# A Helical Minibinder Against a Gordonia HNH Endonuclease

The starting design is a 90-residue minibinder whose two helices, joined by a loop, lie along a largely helical surface of an HNH endonuclease from Gordonia. The target sequence may represent only one domain of that protein.

Target: MTVRVHVDLDDLDELVRVLTGVVDDLPAITTDLGAALAEAGIAFGIDPAADVLRPRFADAGRMALDALGAVEAVMREHIMRVDAAGEWLRTADICAKPLAGTRGEGLSQ

Starting design: DAKKIIKIVIKLIEYVKDGILGKIEAILDKGLKILDKLIEKKGDDDKDEKKALEKIKEYVEKIKEAVADVKKFLEKTLELLKIELALIAA

The two are predicted to dock like this:
């Protein structure tokens, strides 16, 4: 039995669904990570090595949190665009079909 | 104690980097394979559909690029935490 383009578009819909689930979890993950990074920053000691490491860690942590916020924004924007384009493609595929609407030509593929 | 706190935070960062972001990357890579297959199937009569699929591919690649940036900074935070952990344990 041969499965056609509709199966591949269903896989694209699954992509959107799974990515939406992950992106919806990102705010809580970002909050937990921020709290953990702050706690770890306080845990640095007072010795000279810690004085060198602490500001570098704080900077890297800030960049990680900012980048994670950017991932959430980028994912939400582009997931929405993927979903809209997928719906357009599904509609276009259906409309291309009626040219041969009086024959059962699709059964062989 | 600082040693325990740092170990717990290392585990969380590794979970975010390898677990969460790794899962996102796997989903995106699978999505890119699906898109390449769909684009390959489109002929000259399907120019508008092919363009739409290529645009979707660009959106997926942009997400992938953003994820790579987060991983870069998380790897740096891990490196610094592991150095501090080693200094405390000494």

Binder helix 1 runs from target A43, past I29 and L19, to D8. Helix 2 returns from target L89, past H78 and A64, to F57 and F44. Most of the contact is nonpolar. All structures here, and all judgments of whether a change helps, harms or preserves binding, are computed rather than measured.

Each variant is built on the best design so far, called the reference, and compared with it. Swaps always refer to binder residues.

## Helix 2 and the connecting loop

With A52T and F73T, the binder's predicted hold on the target tightens. Binder T52 keeps the alanine's contacts with target W88 and L89 and also reaches A85. Binder T73 stays against target M63 and A67 but leaves A64, while helix 1 rearranges some contacts. Threonine may fill spare room at 52 or relieve crowding at 73, though neither effect is isolated. Both swaps enter the reference.

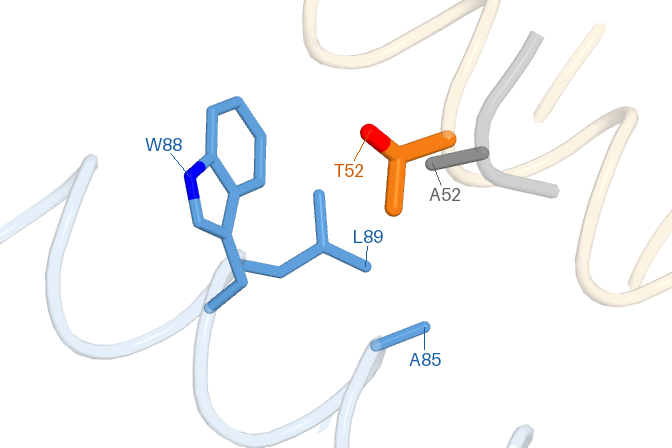
A52T beside target A85, W88 and L89, with the old side chain gray, the new one orange and target residues blue. Dashes in these pictures mark polar contacts in a single prediction; a bond that most other predictions lack is treated as absent in the text.

The next variant modeled is D45K, and it appears to leave binding unaffected. The swap reverses a charge in the loop, but neither side chain makes lasting contact with the target. The reference keeps D45.

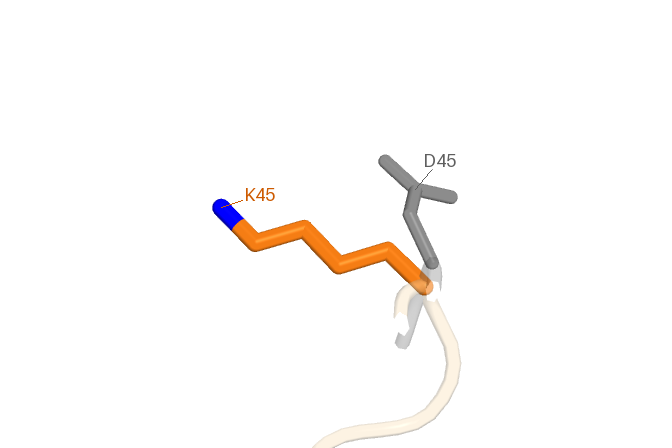
D45K, with no target residue near enough to be drawn.

Judged against the reference, the D46E variant's computed hold is neither firmer nor looser. Glutamate extends the same charge slightly farther, yet this loop position still finds no steady partner on the target. D46 stays.

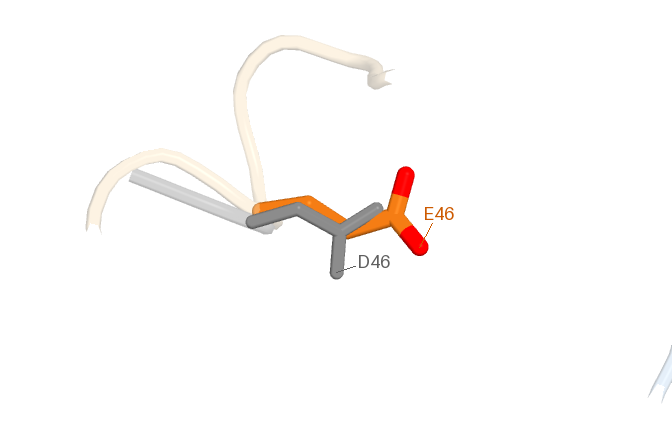
D46E, with no target residue within drawing range.

## Contacts around target D8, A64 and R56

For L38I with L74W, the prediction is strongly destabilizing for binding. Binder I38 meets target D8 as leucine did. Binder W74 adds target L33 and L68 to its contact with A64 and hydrogen-bonds to the A64 backbone, but binder V9, T73 and L80 lose contacts. The large ring may wedge the helices apart, although the swap at 38 could also contribute. Neither is kept.

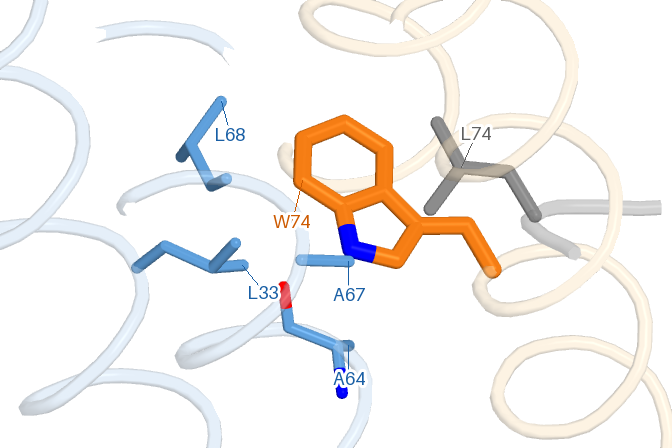
L74W among target L33, A64, A67 and L68.

With I34L and E84D, the predicted hold is essentially unchanged. Binder L34 still lies against target D11. In the reference, binder E84 now touches target L53, R56 and F57 and forms a salt bridge with R56. The shorter aspartate gives up F57 but preserves the bridge, which may be why it is tolerated. The reference stands.

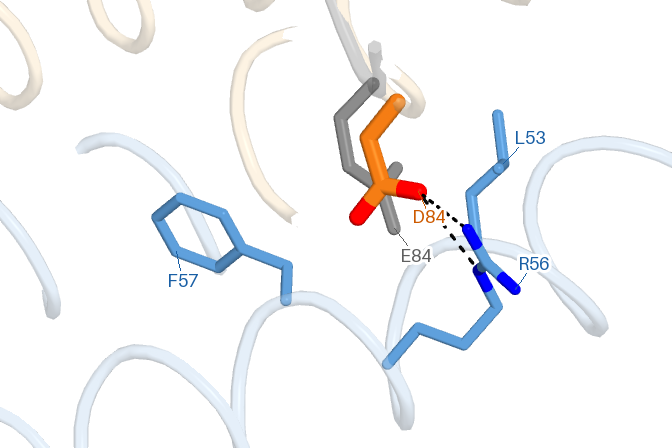
E84D beside target L53, R56 and F57.

Modeling T77I together with E84L suggests impaired binding. Binder I77 reaches target L37 and F57 as well as A60. Binder L84, unable to form the salt bridge with target R56, moves to A43 and F44, and helix 1 exchanges several contacts. The lost charge pair is a plausible cause, but isoleucine may also be too large at 77. Both swaps are dropped.

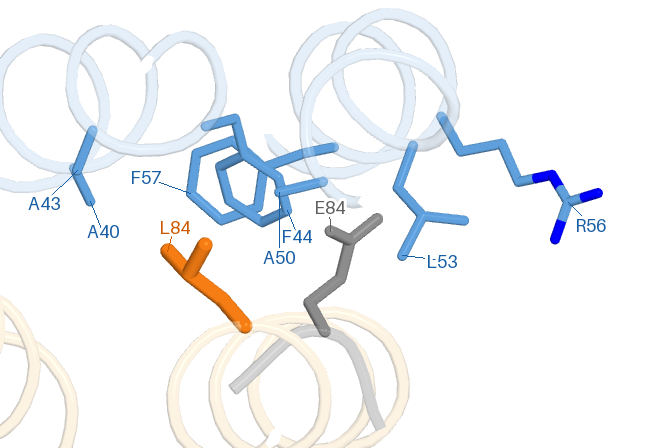
E84L with surrounding target residues, including A43, F44, R56 and F57.

Against the reference, the variant carrying I34L and T77V has a firmer computed hold. Binder position 34 remains on target D11, while V77 extends from target A60 to M63 and A64. Valine has threonine's shape with a methyl replacing the hydroxyl, which suits this nonpolar patch. Since I34L previously appeared in a neutral pair, V77 is the likelier contributor, though it is not tested alone. Both are carried forward.

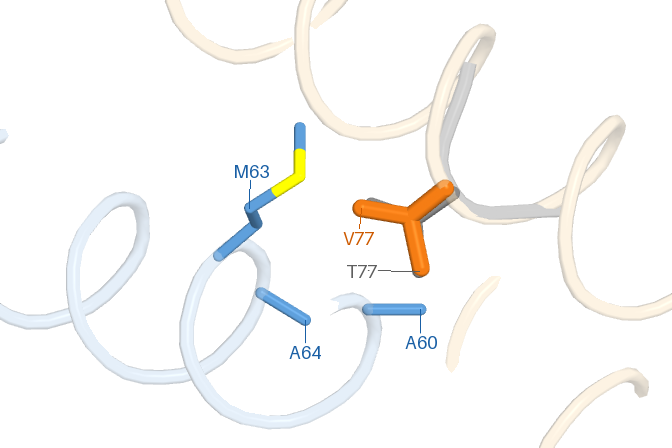
T77V against target A60, M63 and A64.

## The loop and the middle of helix 2

D45K, applied to the updated reference, is again predicted to be neutral for binding. Lysine, like aspartate, has no stable contact with the target here, and it is not adopted.

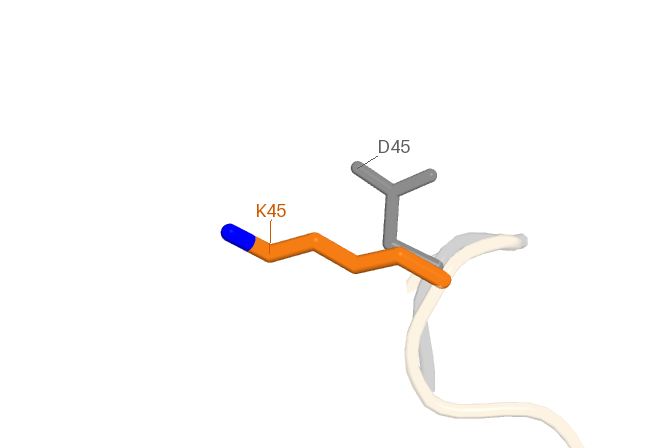
D45K, again with no target residue close enough to show.

With V70A, the modeled hold on the target tightens. Binder A70 keeps target A67 and gives up V71. Meanwhile, binder L21 gains that same V71, V16 reaches target L68, and T73 meets target M63. Removing two methyl groups seems to let the surrounding residues settle closer, so a smaller side chain can improve the overall fit. A70 joins the reference.

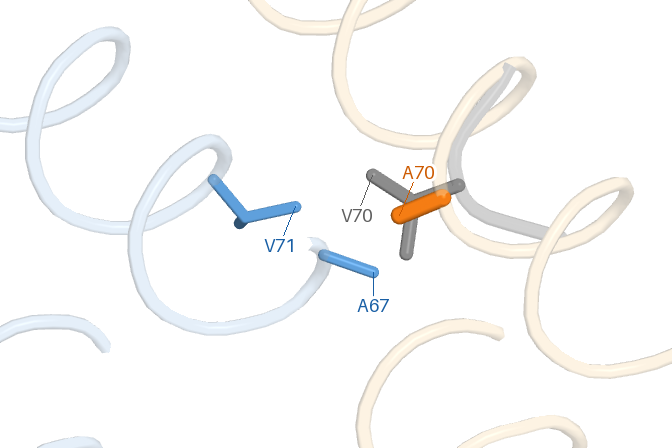
V70A next to target A67 and V71.

When Y59W is modeled, binding appears unaffected. Tryptophan retains the tyrosine's contacts with target H78, R81 and V82 and adds A85. The site evidently accommodates either aromatic ring, but the extra surface brings no predicted advantage. Y59 remains.

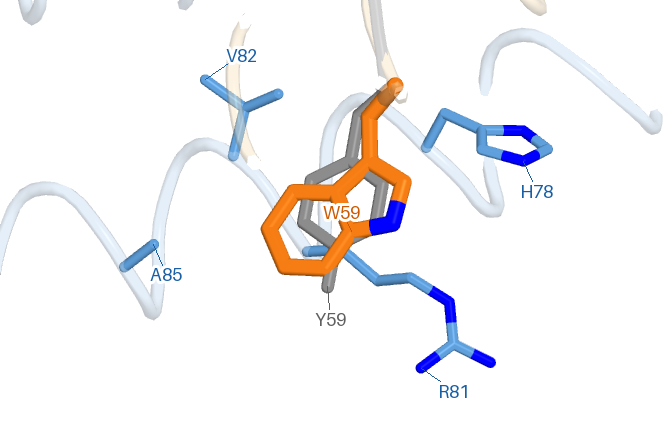
Y59W alongside target H78, R81, V82 and A85.

## Helix 1 and the flanks of helix 2

The variant with I5G and I27T is computed to hold about as firmly as the reference. Binder I5 rested on target E39 and A40, whereas glycine only grazes A40. Binder T27 preserves contact with target V18 and L19. Binder L21 and A70 also lose contacts, so the result suggests some slack in this packing. Neither swap is retained.

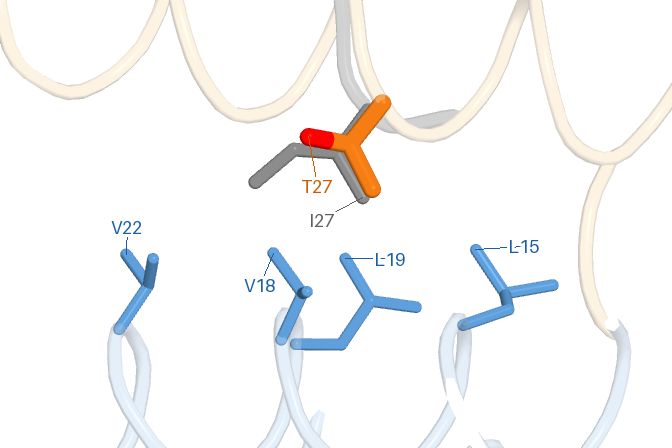
I27T near target L15, V18, L19 and V22.

For A68V, the computed verdict is neutral. Neither alanine nor valine at this binder position consistently touches the target, so the added bulk has little to act on. The reference keeps A68.

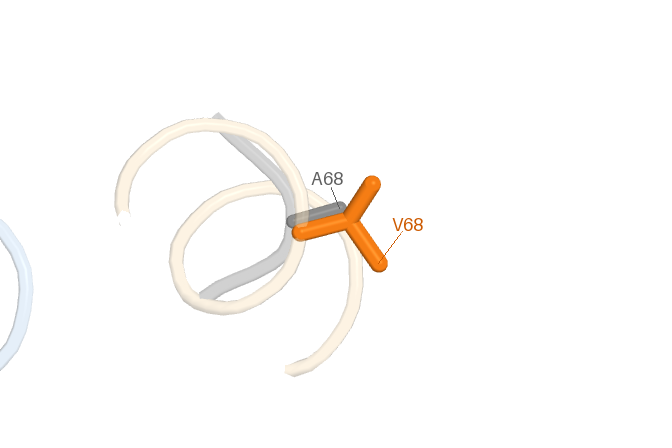
A68V, with no target residue near enough to appear.

With A66G and I83A, the predicted hold stays much the same. Binder A66 sat against target V74, and glycine merely brushes V71 and V74. Binder I83 had only a glancing contact with target R56, which alanine loses. Both contacts seem dispensable, and the reference is unchanged.

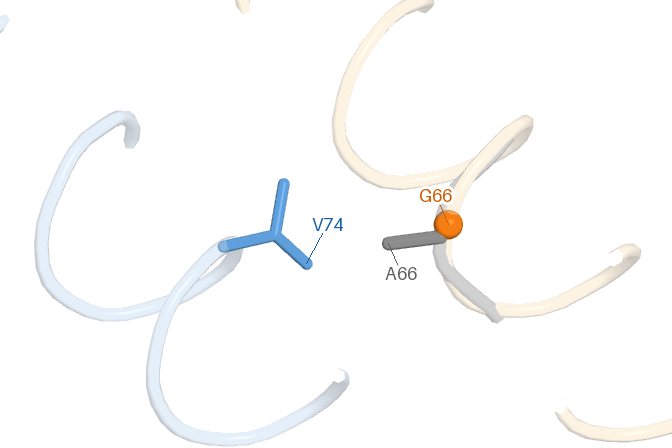
A66G opposite target V74.

Modeled together, L12F and Y59W appear to make no difference to binding. Binder F12 adds target D32 to the leucine's contact with L33, and W59 again picks up target A85. Both rings find room without a predicted benefit, and neither is carried forward.

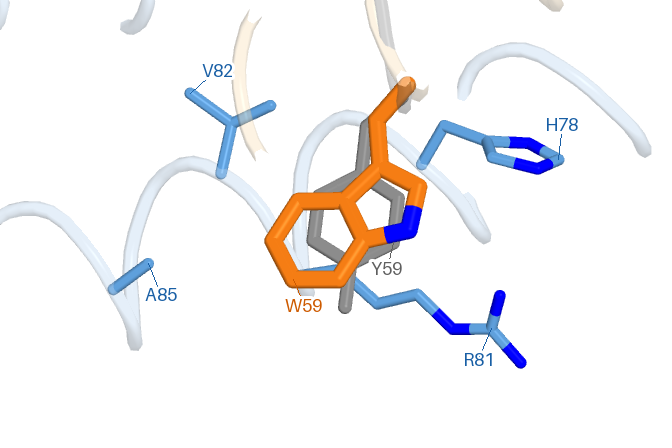
Y59W, from the variant with L12F, beside target H78, R81, V82 and A85.

Compared with the reference, the Y59W and L87E variant has a similar computed hold. Binder W59 makes the same contacts as before. Binder E87 stays on target L53 and forms a salt bridge with R56. That arginine already pairs with binder E84 in the reference, so another acid may have little to add. The swaps are set aside.

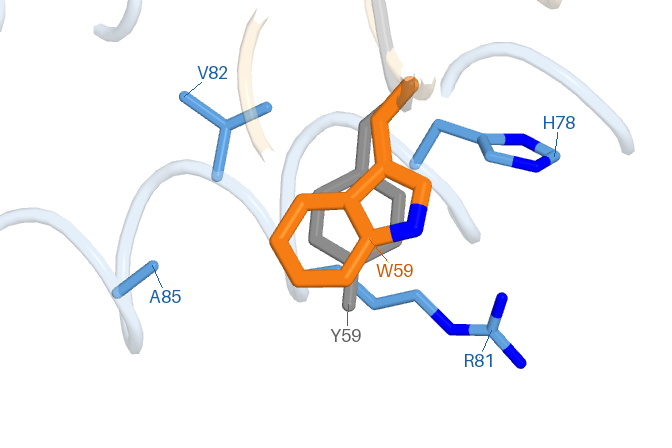
Y59W, from the variant with L87E, against target H78, R81, V82 and A85.

The prediction for I27V with L35A is neutral for binding. Binder V27 still covers target V18 and L19, while A35 loses the leucine's faint contact with target L12. Binder L34 now reaches that residue and D48 meets target W88, perhaps offsetting this and the loss of binder L21's contact with target V71. The reference stands.

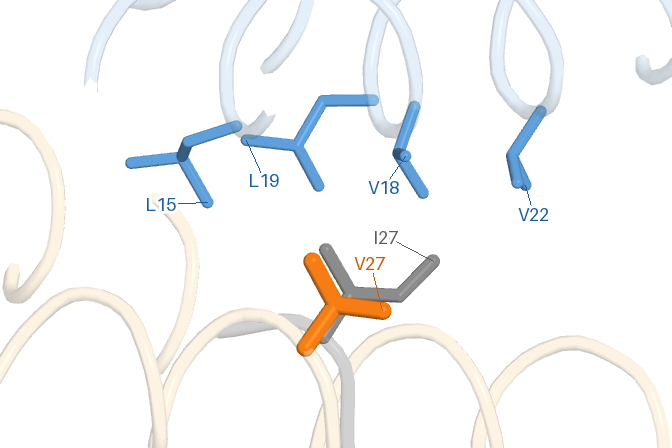
I27V facing target L15, V18, L19 and V22.

## The face toward target L33

With V16I and L34I, the modeled hold is about the same. Binder I16 adds target I29 and L33 to its contact with L68, but binder L21 lets go of target V71. Position 34 stays on target D11 with either isomer. The changes may simply balance, and V16 and L34 remain.

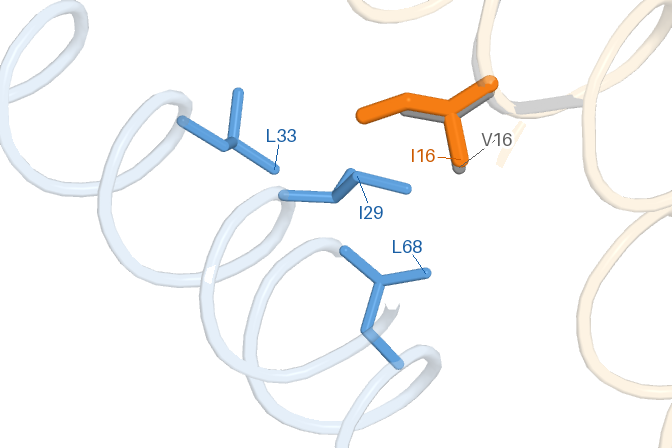
V16I among target I29, L33 and L68.

Modeling I13W with L38R points to severely impaired binding. Binder W13 reaches beyond target L33 to A64 and L65, and R38 gains a salt bridge with target D8. However, binder A2, I5 and V9 lose their contacts with target A43, E39 and A36, respectively. The ring may push the start of helix 1 out of place, though arginine cannot be excluded as a cause. Both swaps are discarded.

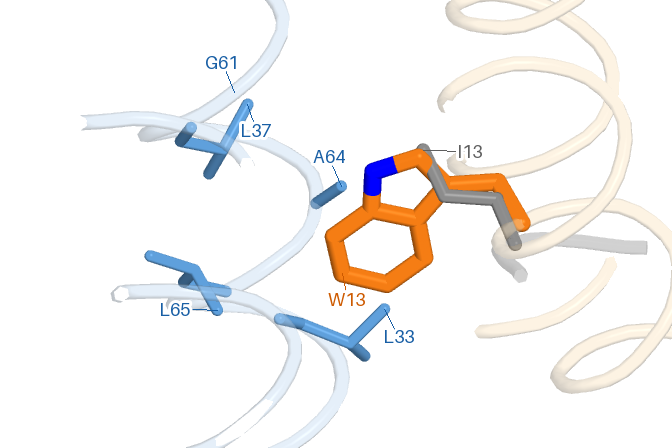
I13W surrounded by target L33, L37, G61, A64 and L65.

Judged against the reference, the V9N and I13F variant's predicted hold is far looser. Binder V9 lay against target A36, whereas the polar asparagine only skims A36, L37 and A40. Binder F13 adds target L37 to L33, but the binder shifts position, and its I6, L21 and K76 lose contacts. An amide on a nonpolar surface, excess bulk at 13, or both could be responsible. Neither swap is kept.

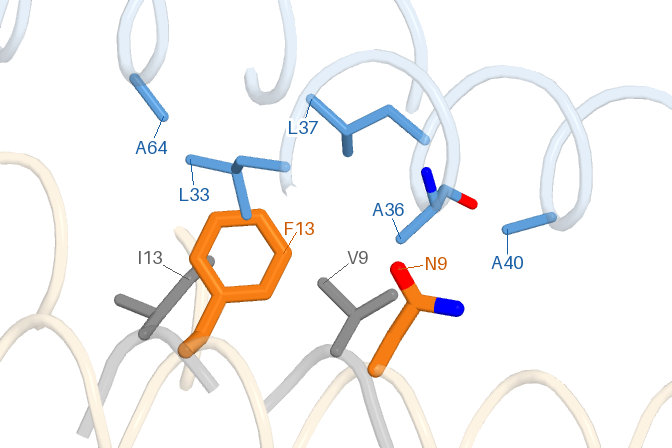
V9N and I13F near target L33, A36, L37, A40 and A64.

## What the target asks of a binder

The best design is the reference established by V70A, which also carries I34L, A52T, F73T and T77V. It is predicted to bind far better than the starting design, and its interface is modeled with confidence.

Final design: DAKKIIKIVIKLIEYVKDGILGKIEAILDKGLKLLDKLIEKKGDDDKDEKKTLEKIKEYVEKIKEAVADAKKTLEKVLELLKIELALIAA

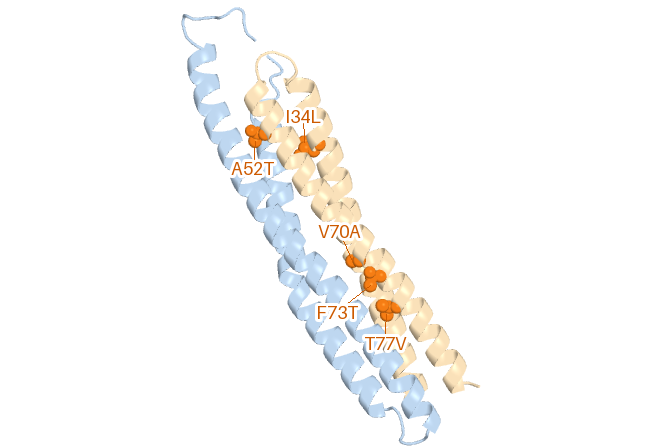
The final complex, with the target pale blue, the binder pale orange and side chains that differ from the start as orange spheres.

The predictions favor compact side chains where binder helix 2 crosses target A60 to V71. Alanine at 70 has the most direct support. Threonine at 73 and valine at 77 come from paired swaps, as does threonine at 52, which faces target A85, W88 and L89.

Elsewhere, the favored design keeps aliphatic residues at binder 9 and 13 against target A36 and L33, at 24 and 63 against target M75, and at 74 and 81 against target A64 and F57, although 24, 63 and 81 are never varied. Either aromatic tried at binder 59 suits target H78, R81 and V82, and either acid at binder 84 pairs with target R56. Loop positions 45 and 46, and position 68, appear indifferent to the swaps tried.

The predictions argue against large rings at binder 13 or 74, a polar residue at 9, replacing leucine at 38, and removing the acid at 84 while enlarging 77. Each warning rests on paired swaps, so the individual causes remain uncertain. Overall, the models favor side chains that let both helices lie close to the target over those that gain contacts at their neighbors' expense.